# Side-chain replacements in a helical minibinder against a Burkholderiales PEP-CTERM protein

The starting design was a helical minibinder of 80 residues that could not be placed with confidence on its target, a PEP-CTERM protein-sorting domain-containing protein from Burkholderiales. All structures and binding effects described here were computed rather than measured.

Target sequence: MKSIKHLAILALAAAAGMASAATQPITTVTSSFITLDPAALTANSFTASALGSSTYNTSTGKLTDSISSVSLASTPGSALVQYDTNSGLSLKTSILFVGTVTLNLTDLVYNAADNTLYSDLLVNAGGKDYIYANQSILVAGTENGTLGSTSLDNAVLSANPQSLNYTLTNFTLSSDLSTKLGSTLVNFVSWLPGAVKNVTVTSAAAPAVPEPSTYLLMGMGLVGMGLVARRRRQG

Starting binder sequence: HHHHGGDDDEEERERLRDQAELNYYFYLGRLYVEMKKRGFSKKERKEVAEEVQEEFERDVEEFDFDESVKRTFRKFKRAA

Co-folded model of the target and the binder:
């Protein structure tokens, strides 16, 4: 591992990804998949497995990775969708004279502003770790998605639970990969965008808004942000 | 992190070294496949890979992989 311990680098990447003005946990997501093509993995002599709290189904190619939060730098604004920490995907192969090579992608972030999926990337090769925090990996050519009733590009956060739904398809490799990791690594994983069938996030419907009593409470006080003393005293 | 004057230069050198090492490992994998296609025996493939690795280790940051492979292939007289 590089100096300052790479757990600190991973923490810095997570903090950088959450340098937005507002963040809201997301509790409505009922499924969150990255769906790979198992035949493409086999054709390229890779196997996939899950890291952390993720699971991977080798028959369907579905990797689970839950969503923890959504952040905005401004409201309305483009959503920054944070996946679970220390969870994600491991891609493994073997190279003669090098041995096992792994690419571990964890702490995924989807940035709607540039349609890019980021992760912490740990490459193990030749018995040595190579660590790239908050590395851009894949660019989605197509995004269909919402946070509540808004698009991911003009999202508004709410204190009430919001549904988060999106589908990403038509991936290409991030151009930044070759700048940082060299053209040989990019060529080595050039098959990967075609092997990612889609990324999907699905939520339960948002709970129905409580009708008259919610309006009554708002009418007696300020929505969302200001009247902490009343809440503390009344519960 | 190593971020003062000479430390900036050292971090850039380390990044370039990491890039060179990863490039070498992935090239080595492709080299092995190419040698099999050209009819190199298992022993010959190992000898070529070891020669290229020794050249790489002498100057990781300035290593010219393609030239090293070409030189080594000429030594073994295997072309196409």
């Amino acid at each position: 591992m590089k100096s300052i311990k790479h757990l600190a680098i991973l923490a810095l990447a997570a903090a950088a990804g959450m340098a937005s003005a507002a963040t809201q946990p997301i509790t409505t997501v009922t499924s969150s998949f990255i769906t790979l093509d198992p035949a493409a993995l086999t054709a390229n002599s890779f196997t996939a497995s899950a890291l952390g709290s993720s699971t991977y189904n080798t028959s369907t190619g579905k990797l689970t990775d839950s969503i923890s939060s959504v952040s905005l730098a401004s409201t309305p604004g483009s959503a920054l969708v944070q996946y679970d920490t220390n969870s994600g995907l491991s891609l493994k192969t073997s190279i003669l004279f090098v041995g096992t090579v792994t690419l571990n992608l964890t702490d995924l972030v989807y940035n709607a502003a540039d349609n890019t999926l980021y992760s912490d990337l740990l490459v193990n090769a030749g018995g040595k770790d190579y660590i790239y925090a908050n590395q851009s990996i894949l660019v989605a050519g197509t995004e269909n998605g919402t946070l509540g009733s808004t698009s991911l590009d003009n999202a508004v956060l709410s204190a009430n639970p919001q549904s988060l739904n999106y589908t990403l398809t038509n991936f290409t490799l991030s151009s930044d990969l070759s700048t940082k990791l060299g053209s040989t690594l990019v060529n080595f994983v050039s098959w990967l965008p075609g092997a990612v069938k889609n990324v999907t996030v699905t939520s339960a419907a948002a709970p129905a808004v409580p009708e008259p009593s919610t309006y009554l409470l708002m009418g007696m006080g300020l929505v969302g942000m200001g009247l902490v003393a009343r809440r503390r005293r009344q519960g | 992190h190593h971020h003062h004057g000479g430390d900036d230069d050292e971090e850039e050198r380390e990044r370039l070294r990491d890039q060179a090492e990863l490039n070498y490992y992935f090239y080595l994998g492709r080299l092995y496949v190419e040698m099999k296609k050209r009819g190199f025996s298992k022993k010959e493939r190992k000898e070529v890979a070891e020669e290229v690795q020794e050249e790489f280790e002498r100057d990781v940051e300035e290593f010219d992989f393609d030239e090293s492979v070409k030189r080594t292939f000429r030594k073994f007289k295997r072309a196409a």

Each mutant was made from the best design so far, termed the current lead, and compared with it. All replacements were in the binder.

## 1. Valine in place of Thr72

The first mutant carried valine in place of Thr72, a helix 3 residue with no assignable partners. Its complex with the target was predicted to be about as tight as that of the current lead, which was retained. Valine exchanged a hydroxyl for a methyl group at nearly constant size and made no consistent contact with the target.

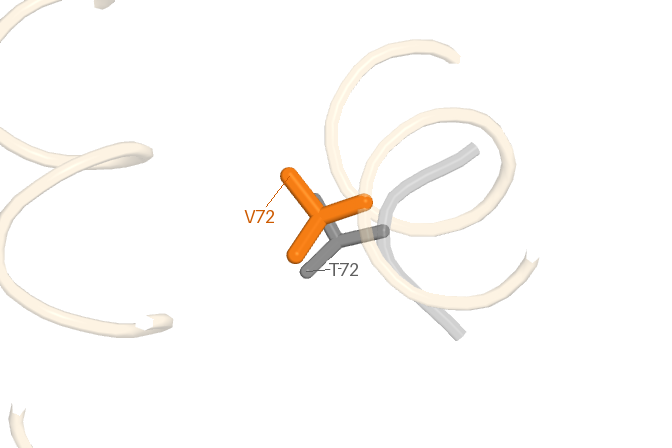
Valine (orange) in place of Thr72 (gray), with no target residue (blue in other close-ups) near enough to be drawn. Throughout, dashed lines are the polar contacts of just the one model drawn; the text counts only contacts that most of the models share.

## 2. Tryptophan in place of Glu21 and leucine in place of Asn23

In helix 1, whose contacts were undefined, tryptophan took the place of Glu21 and leucine that of Asn23. The predicted affinity came out behind that of the current lead, and both replacements were dropped. The added hydrophobic surface produced no reliable binding mode, and the two effects could not be separated.

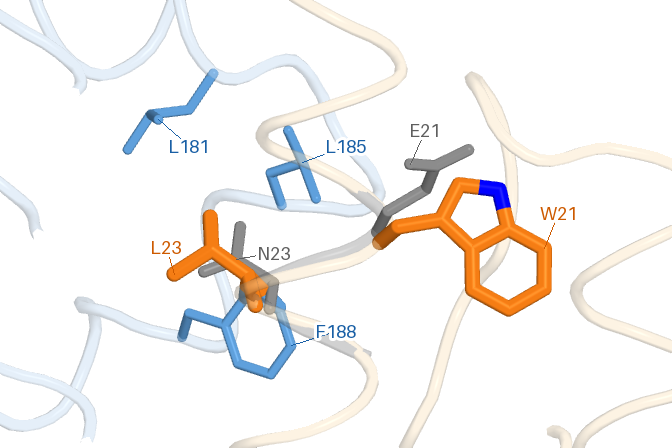
Tryptophan in place of Glu21 and leucine in place of Asn23, with the old binder laid onto the new pose and target Leu181, Leu185 and Phe188 drawn.

## 3. Glutamate in place of Asp18 and histidine in place of Lys46

Glutamate in place of Asp18 lengthened an acidic side chain in helix 1, while histidine in place of Lys46 largely removed a positive charge from helix 2. Neither original residue had known partners. In silico, the pair lowered affinity and was discarded. The binder's placement remained uncertain, so no contact explained the loss.

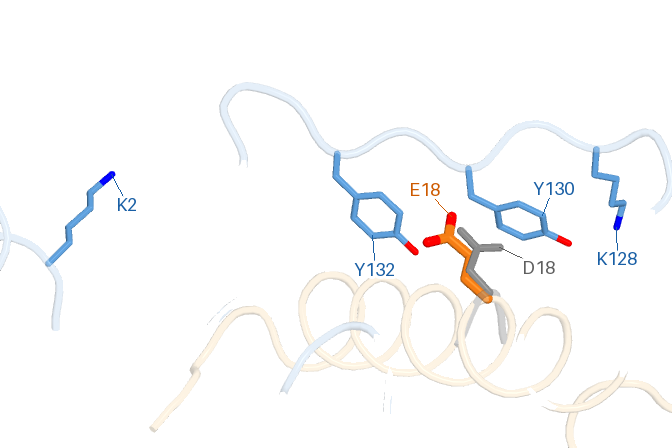
Glutamate in place of Asp18, with target Lys2, Lys128, Tyr130 and Tyr132.

## 4. Tyrosine in place of Leu22

Tyrosine in place of Leu22 put a hydroxyl-bearing aromatic ring at a helix 1 position without established contacts. With this replacement present, the binder's hold was expected to loosen, and the current lead stood. The modelled complex was too uncertain to suggest why.

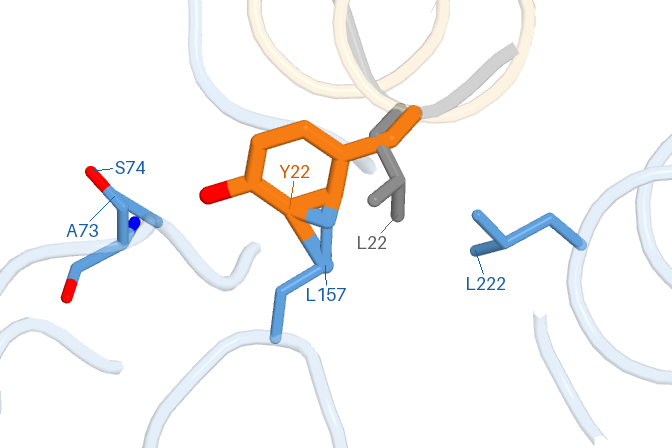
Tyrosine in place of Leu22, with the old binder laid onto the new pose and target Ala73, Ser74, Leu157 and Leu222 drawn.

## 5. Methionine in place of Asn23

Methionine in place of Asn23 exchanged a short helix 1 amide, its partners unknown, for a flexible nonpolar chain. This binder was predicted to grip the target worse and was set aside. It had no dependable pose, although this result and mutant 2 were both compatible with a preference for a polar residue here.

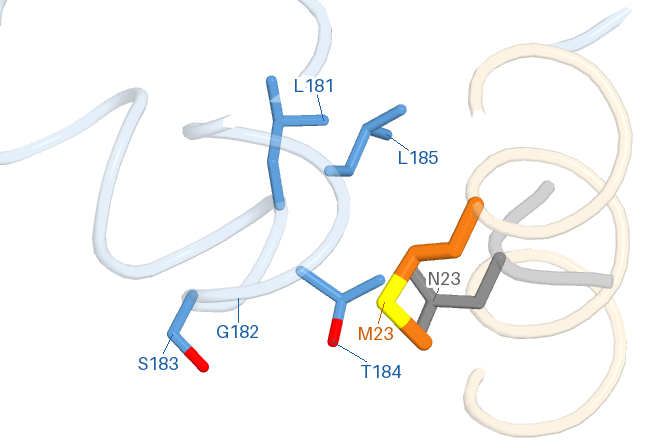
Methionine in place of Asn23, with target Leu181, Gly182, Ser183, Thr184 and Leu185.

## 6. Phenylalanine in place of Leu22 and isoleucine in place of Phe26

Phenylalanine in place of Leu22 and isoleucine in place of Phe26 effectively moved an aromatic ring one turn along helix 1, between positions with unresolved contacts. Predicted binding worsened, and neither replacement was kept. No trustworthy interface emerged to show which was responsible.

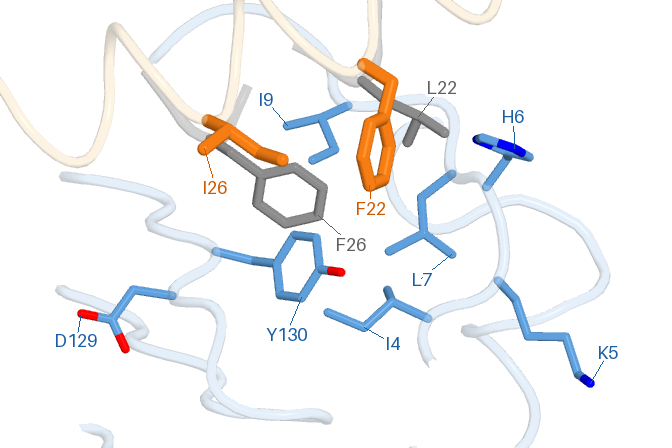
Phenylalanine in place of Leu22 and isoleucine in place of Phe26, with the old binder laid onto the new pose and target residues including Ile4, Leu7, Ile9 and Tyr130.

## 7. Methionine in place of Asp18

Methionine in place of Asp18 removed a helix 1 charge that had no identified partner. The modelled complex was less tight than that of the current lead, and the replacement was dropped. Without a settled orientation, the cause remained open.

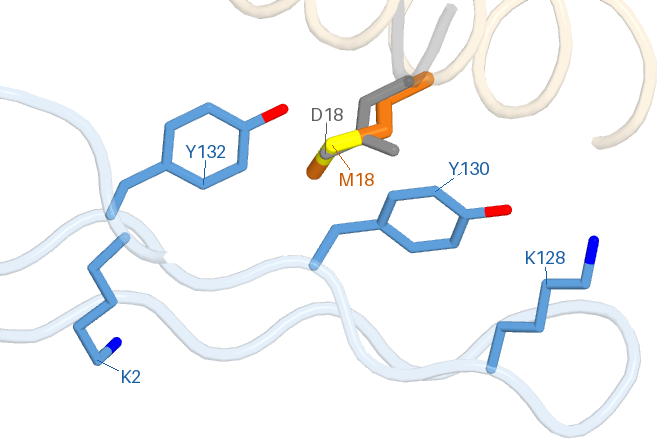
Methionine in place of Asp18, with target Lys2, Lys128, Tyr130 and Tyr132.

## 8. Alanine in place of Arg15

Alanine in place of Arg15 cut a long, basic helix 1 side chain with undetermined contacts back to a methyl group. The computed affinity came out roughly even with that of the current lead, which stayed. Because the binder still lacked a defined site, this said little about the arginine's role in a formed interface.

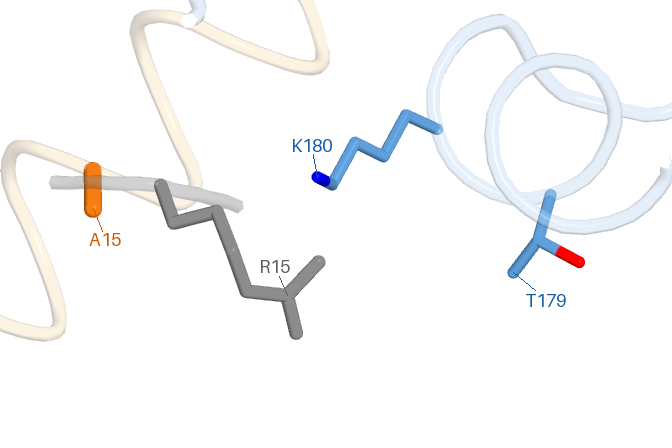
Alanine in place of Arg15, with target Thr179 and Lys180.

## 9. Valine in place of Leu22

Valine was introduced in place of Leu22, whose target neighbours were still unknown. In silico, it lowered affinity and was not carried forward. Valine is shorter than leucine and less favourable in a helix, but there was no reliable pose to tie either property to the result.

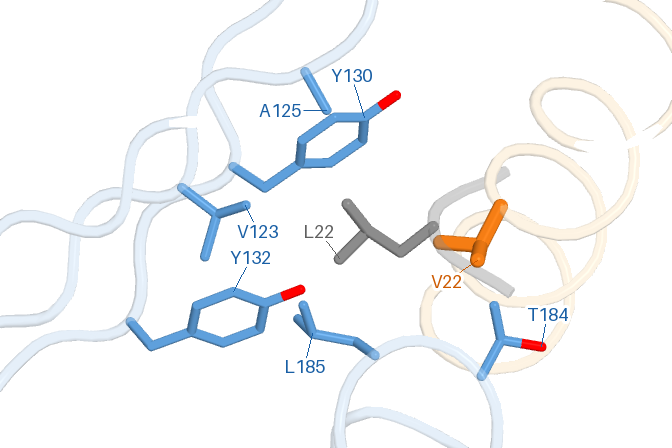
Valine in place of Leu22, with target Val123, Ala125, Tyr130, Tyr132, Thr184 and Leu185.

## 10. Isoleucine in place of Phe26 and glutamate in place of Tyr27

Isoleucine in place of Phe26 and glutamate in place of Tyr27 removed adjacent helix 1 rings, neither with assignable contacts. With both present, the binder's hold was predicted to tighten greatly, and this mutant became the current lead.

The binder now occupied a defined site. Its Ile26 lay against Thr184, Leu185 and Phe188 in a helical part of the target, and its Glu27 also met Thr184. A compact aliphatic side chain may have suited this largely nonpolar patch, with glutamate providing a polar border. Neither replacement could be credited alone, particularly as Ile26 had also appeared in the unfavourable mutant 6.

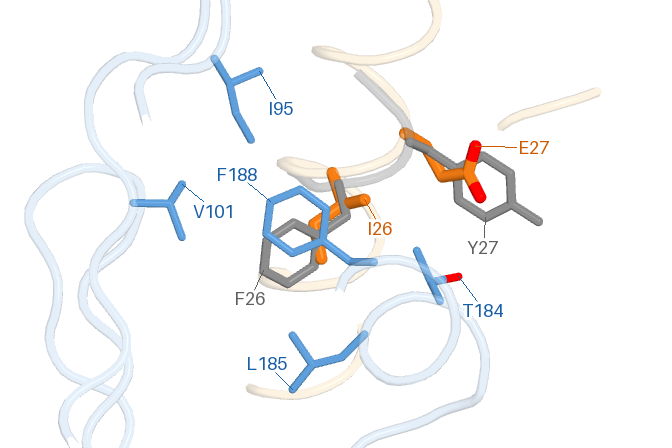
Isoleucine in place of Phe26 and glutamate in place of Tyr27, with target Ile95, Val101, Thr184, Leu185 and Phe188.

## 11. Valine in place of Leu22 and glutamine in place of Tyr25

This mutant combined valine in place of Leu22 with glutamine in place of Tyr25, both in helix 1. Leu22 had rested on the target's strand residues Tyr130 and Tyr132, and Tyr25 on target Val98, Ala125, Gly126 and Tyr130. The binder was predicted to grip far worse, and the pair was rejected. The defined pose disappeared, plausibly because the smaller side chains covered too little of the strand surface.

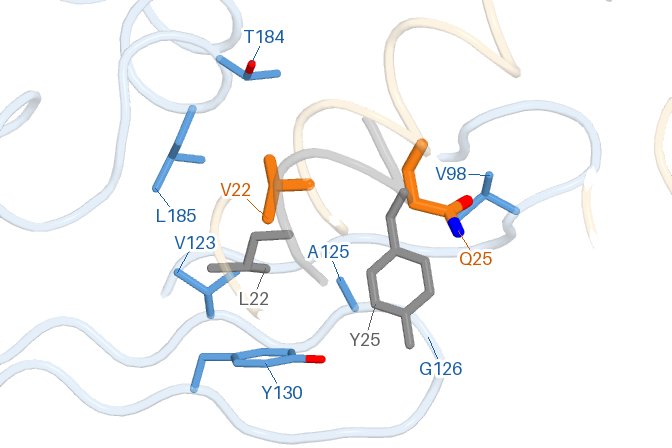
Valine in place of Leu22 and glutamine in place of Tyr25, with the mutant laid onto the earlier pose and target residues including Val98, Ala125, Gly126 and Tyr130.

## 12. Methionine in place of Asp18 and tryptophan in place of Glu21

Methionine took the place of Asp18 and tryptophan that of Glu21. Both acids had formed salt bridges with target Lys128 and lain against target Tyr130, to which Glu21 was also hydrogen-bonded. Predicted binding worsened sharply, leaving the current lead unchanged. The mutant could no longer be placed reliably. Loss of charge pairing with Lys128 was a likely cause, although the bulk of tryptophan may have contributed.

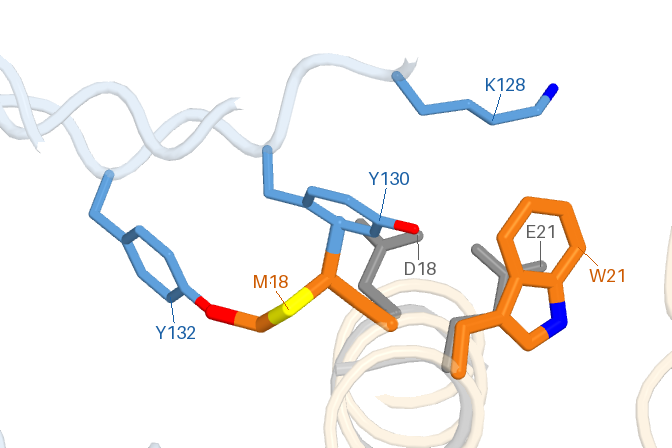
Methionine in place of Asp18 and tryptophan in place of Glu21, with target Lys128, Tyr130 and Tyr132.

## 13. Serine in place of Leu22

Serine in place of Leu22 put a small polar group where leucine had contacted target Tyr130 and Tyr132. The complex was predicted to be far less tight than that of the current lead, and serine was discarded. This single replacement abolished the defined pose, suggesting that the interface depended on substantial nonpolar contact at position 22.

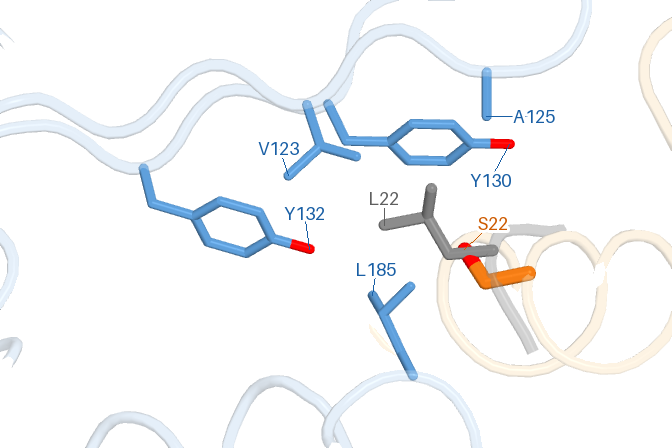
Serine in place of Leu22, with target Val123, Ala125, Tyr130, Tyr132 and Leu185.

## 14. Asparagine in place of Asp18 and tyrosine in place of Leu22

Asparagine in place of Asp18 neutralised a partner of target Lys128, while tyrosine in place of Leu22 enlarged the residue lying on target Tyr130 and Tyr132. The predicted affinity came out far ahead, and this mutant became the current lead.

Asn18 lost the salt bridge but stayed against target Tyr130. Tyr22 touched target Tyr130, Leu181 and Leu185 and hydrogen-bonded to Tyr132. Elsewhere, binder Arg15 reached target Lys180, and binder Asn23 exchanged simple contact with target Thr184 for a hydrogen bond. Binder Tyr25 gained a hydrogen bond to the backbone of target Ala125 while leaving Gly126, and binder Leu28 parted from target Phe97.

Tyrosine may have helped by spanning the target's strand and helical surfaces, although its effect was not separated from that of Asn18. Since it had been unfavourable in mutant 4, any benefit probably depended on Asn18 or on the pose established with Ile26 and Glu27.

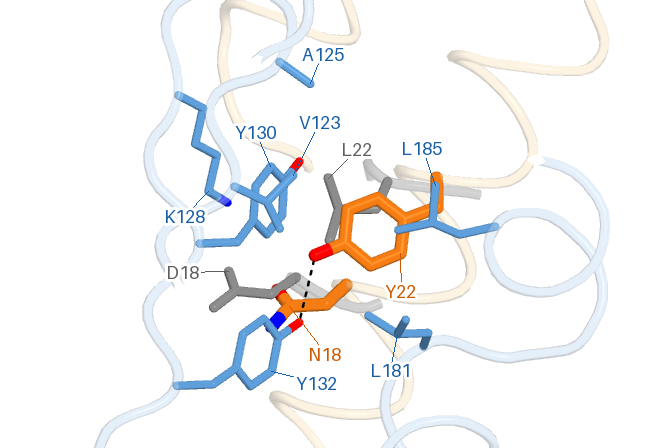
Asparagine in place of Asp18 and tyrosine in place of Leu22, with target residues including Lys128, Tyr130, Tyr132, Leu181 and Leu185.

## 15. Phenylalanine in place of Tyr25

Phenylalanine in place of Tyr25 removed only a hydroxyl group. The tyrosine had lain against target Val98, Ala125 and Tyr130, with hydrogen bonds to Tyr130 and the Ala125 backbone. In silico, the replacement raised affinity, and it was kept.

Phe25 retained the same neighbours without those hydrogen bonds, and binder Thr72 gained a hydrogen bond to the backbone of target Phe97. The ring therefore appeared to be the useful part. Burying a hydroxyl strips it of water, and its bonds at this site may not have repaid that cost.

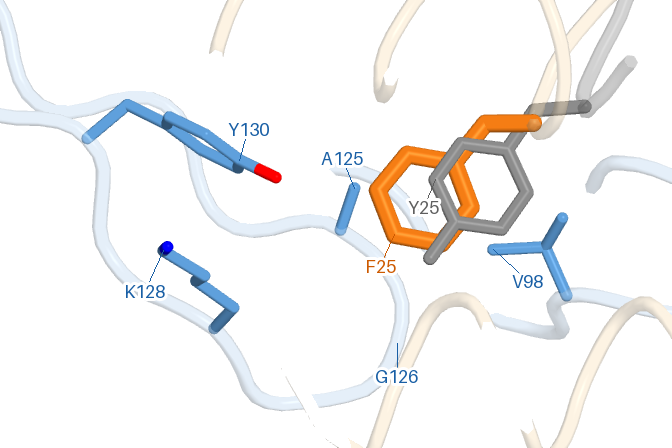
Phenylalanine in place of Tyr25, with target Val98, Ala125, Gly126, Lys128 and Tyr130.

## The resulting design and the target's preferences

Mutant 15 was the best design overall, with a confidently modelled interface and far better predicted binding than the start. It carried Asn18, Tyr22, Phe25, Ile26 and Glu27.

Final binder sequence: HHHHGGDDDEEERERLRNQAEYNYFIELGRLYVEMKKRGFSKKERKEVAEEVQEEFERDVEEFDFDESVKRTFRKFKRAA

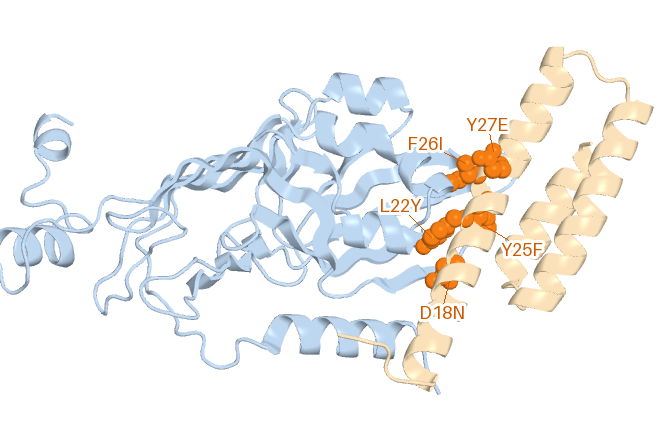
The whole final complex, with the target pale blue, the binder pale orange and side chains that differ from the start as orange spheres.

The predictions favoured a largely nonpolar core on helix 1. This comprised tyrosine at position 22 reaching from target Tyr130 and Tyr132 to Leu181 and Leu185, a plain aromatic ring at 25 over target Val98, Ala125 and Tyr130, and a branched aliphatic residue at 26 against target Thr184, Leu185 and Phe188.

Polar residues bordered this core. Binder Glu21 paired with target Lys128, Asn18 lay on target Tyr130, Gln19 bonded to the backbone of target Thr179 and Lys180, and Asn23 and Glu27 met target Thr184. Binder Tyr32, Thr72, Lys75, Phe76 and Ala79 gathered around the target's loop residue Phe97, although no replacement tested this patch once the pose was defined.

The predictions disfavoured small residues at position 22, nonpolar replacements at 18 and 23 and, on the evidence of paired replacements only, tryptophan at 21 and glutamine at 25. They favoured side chains that suited their neighbours: Tyr22 and Ile26 each appeared in a mutant with weaker predicted binding before entering the best design in different company.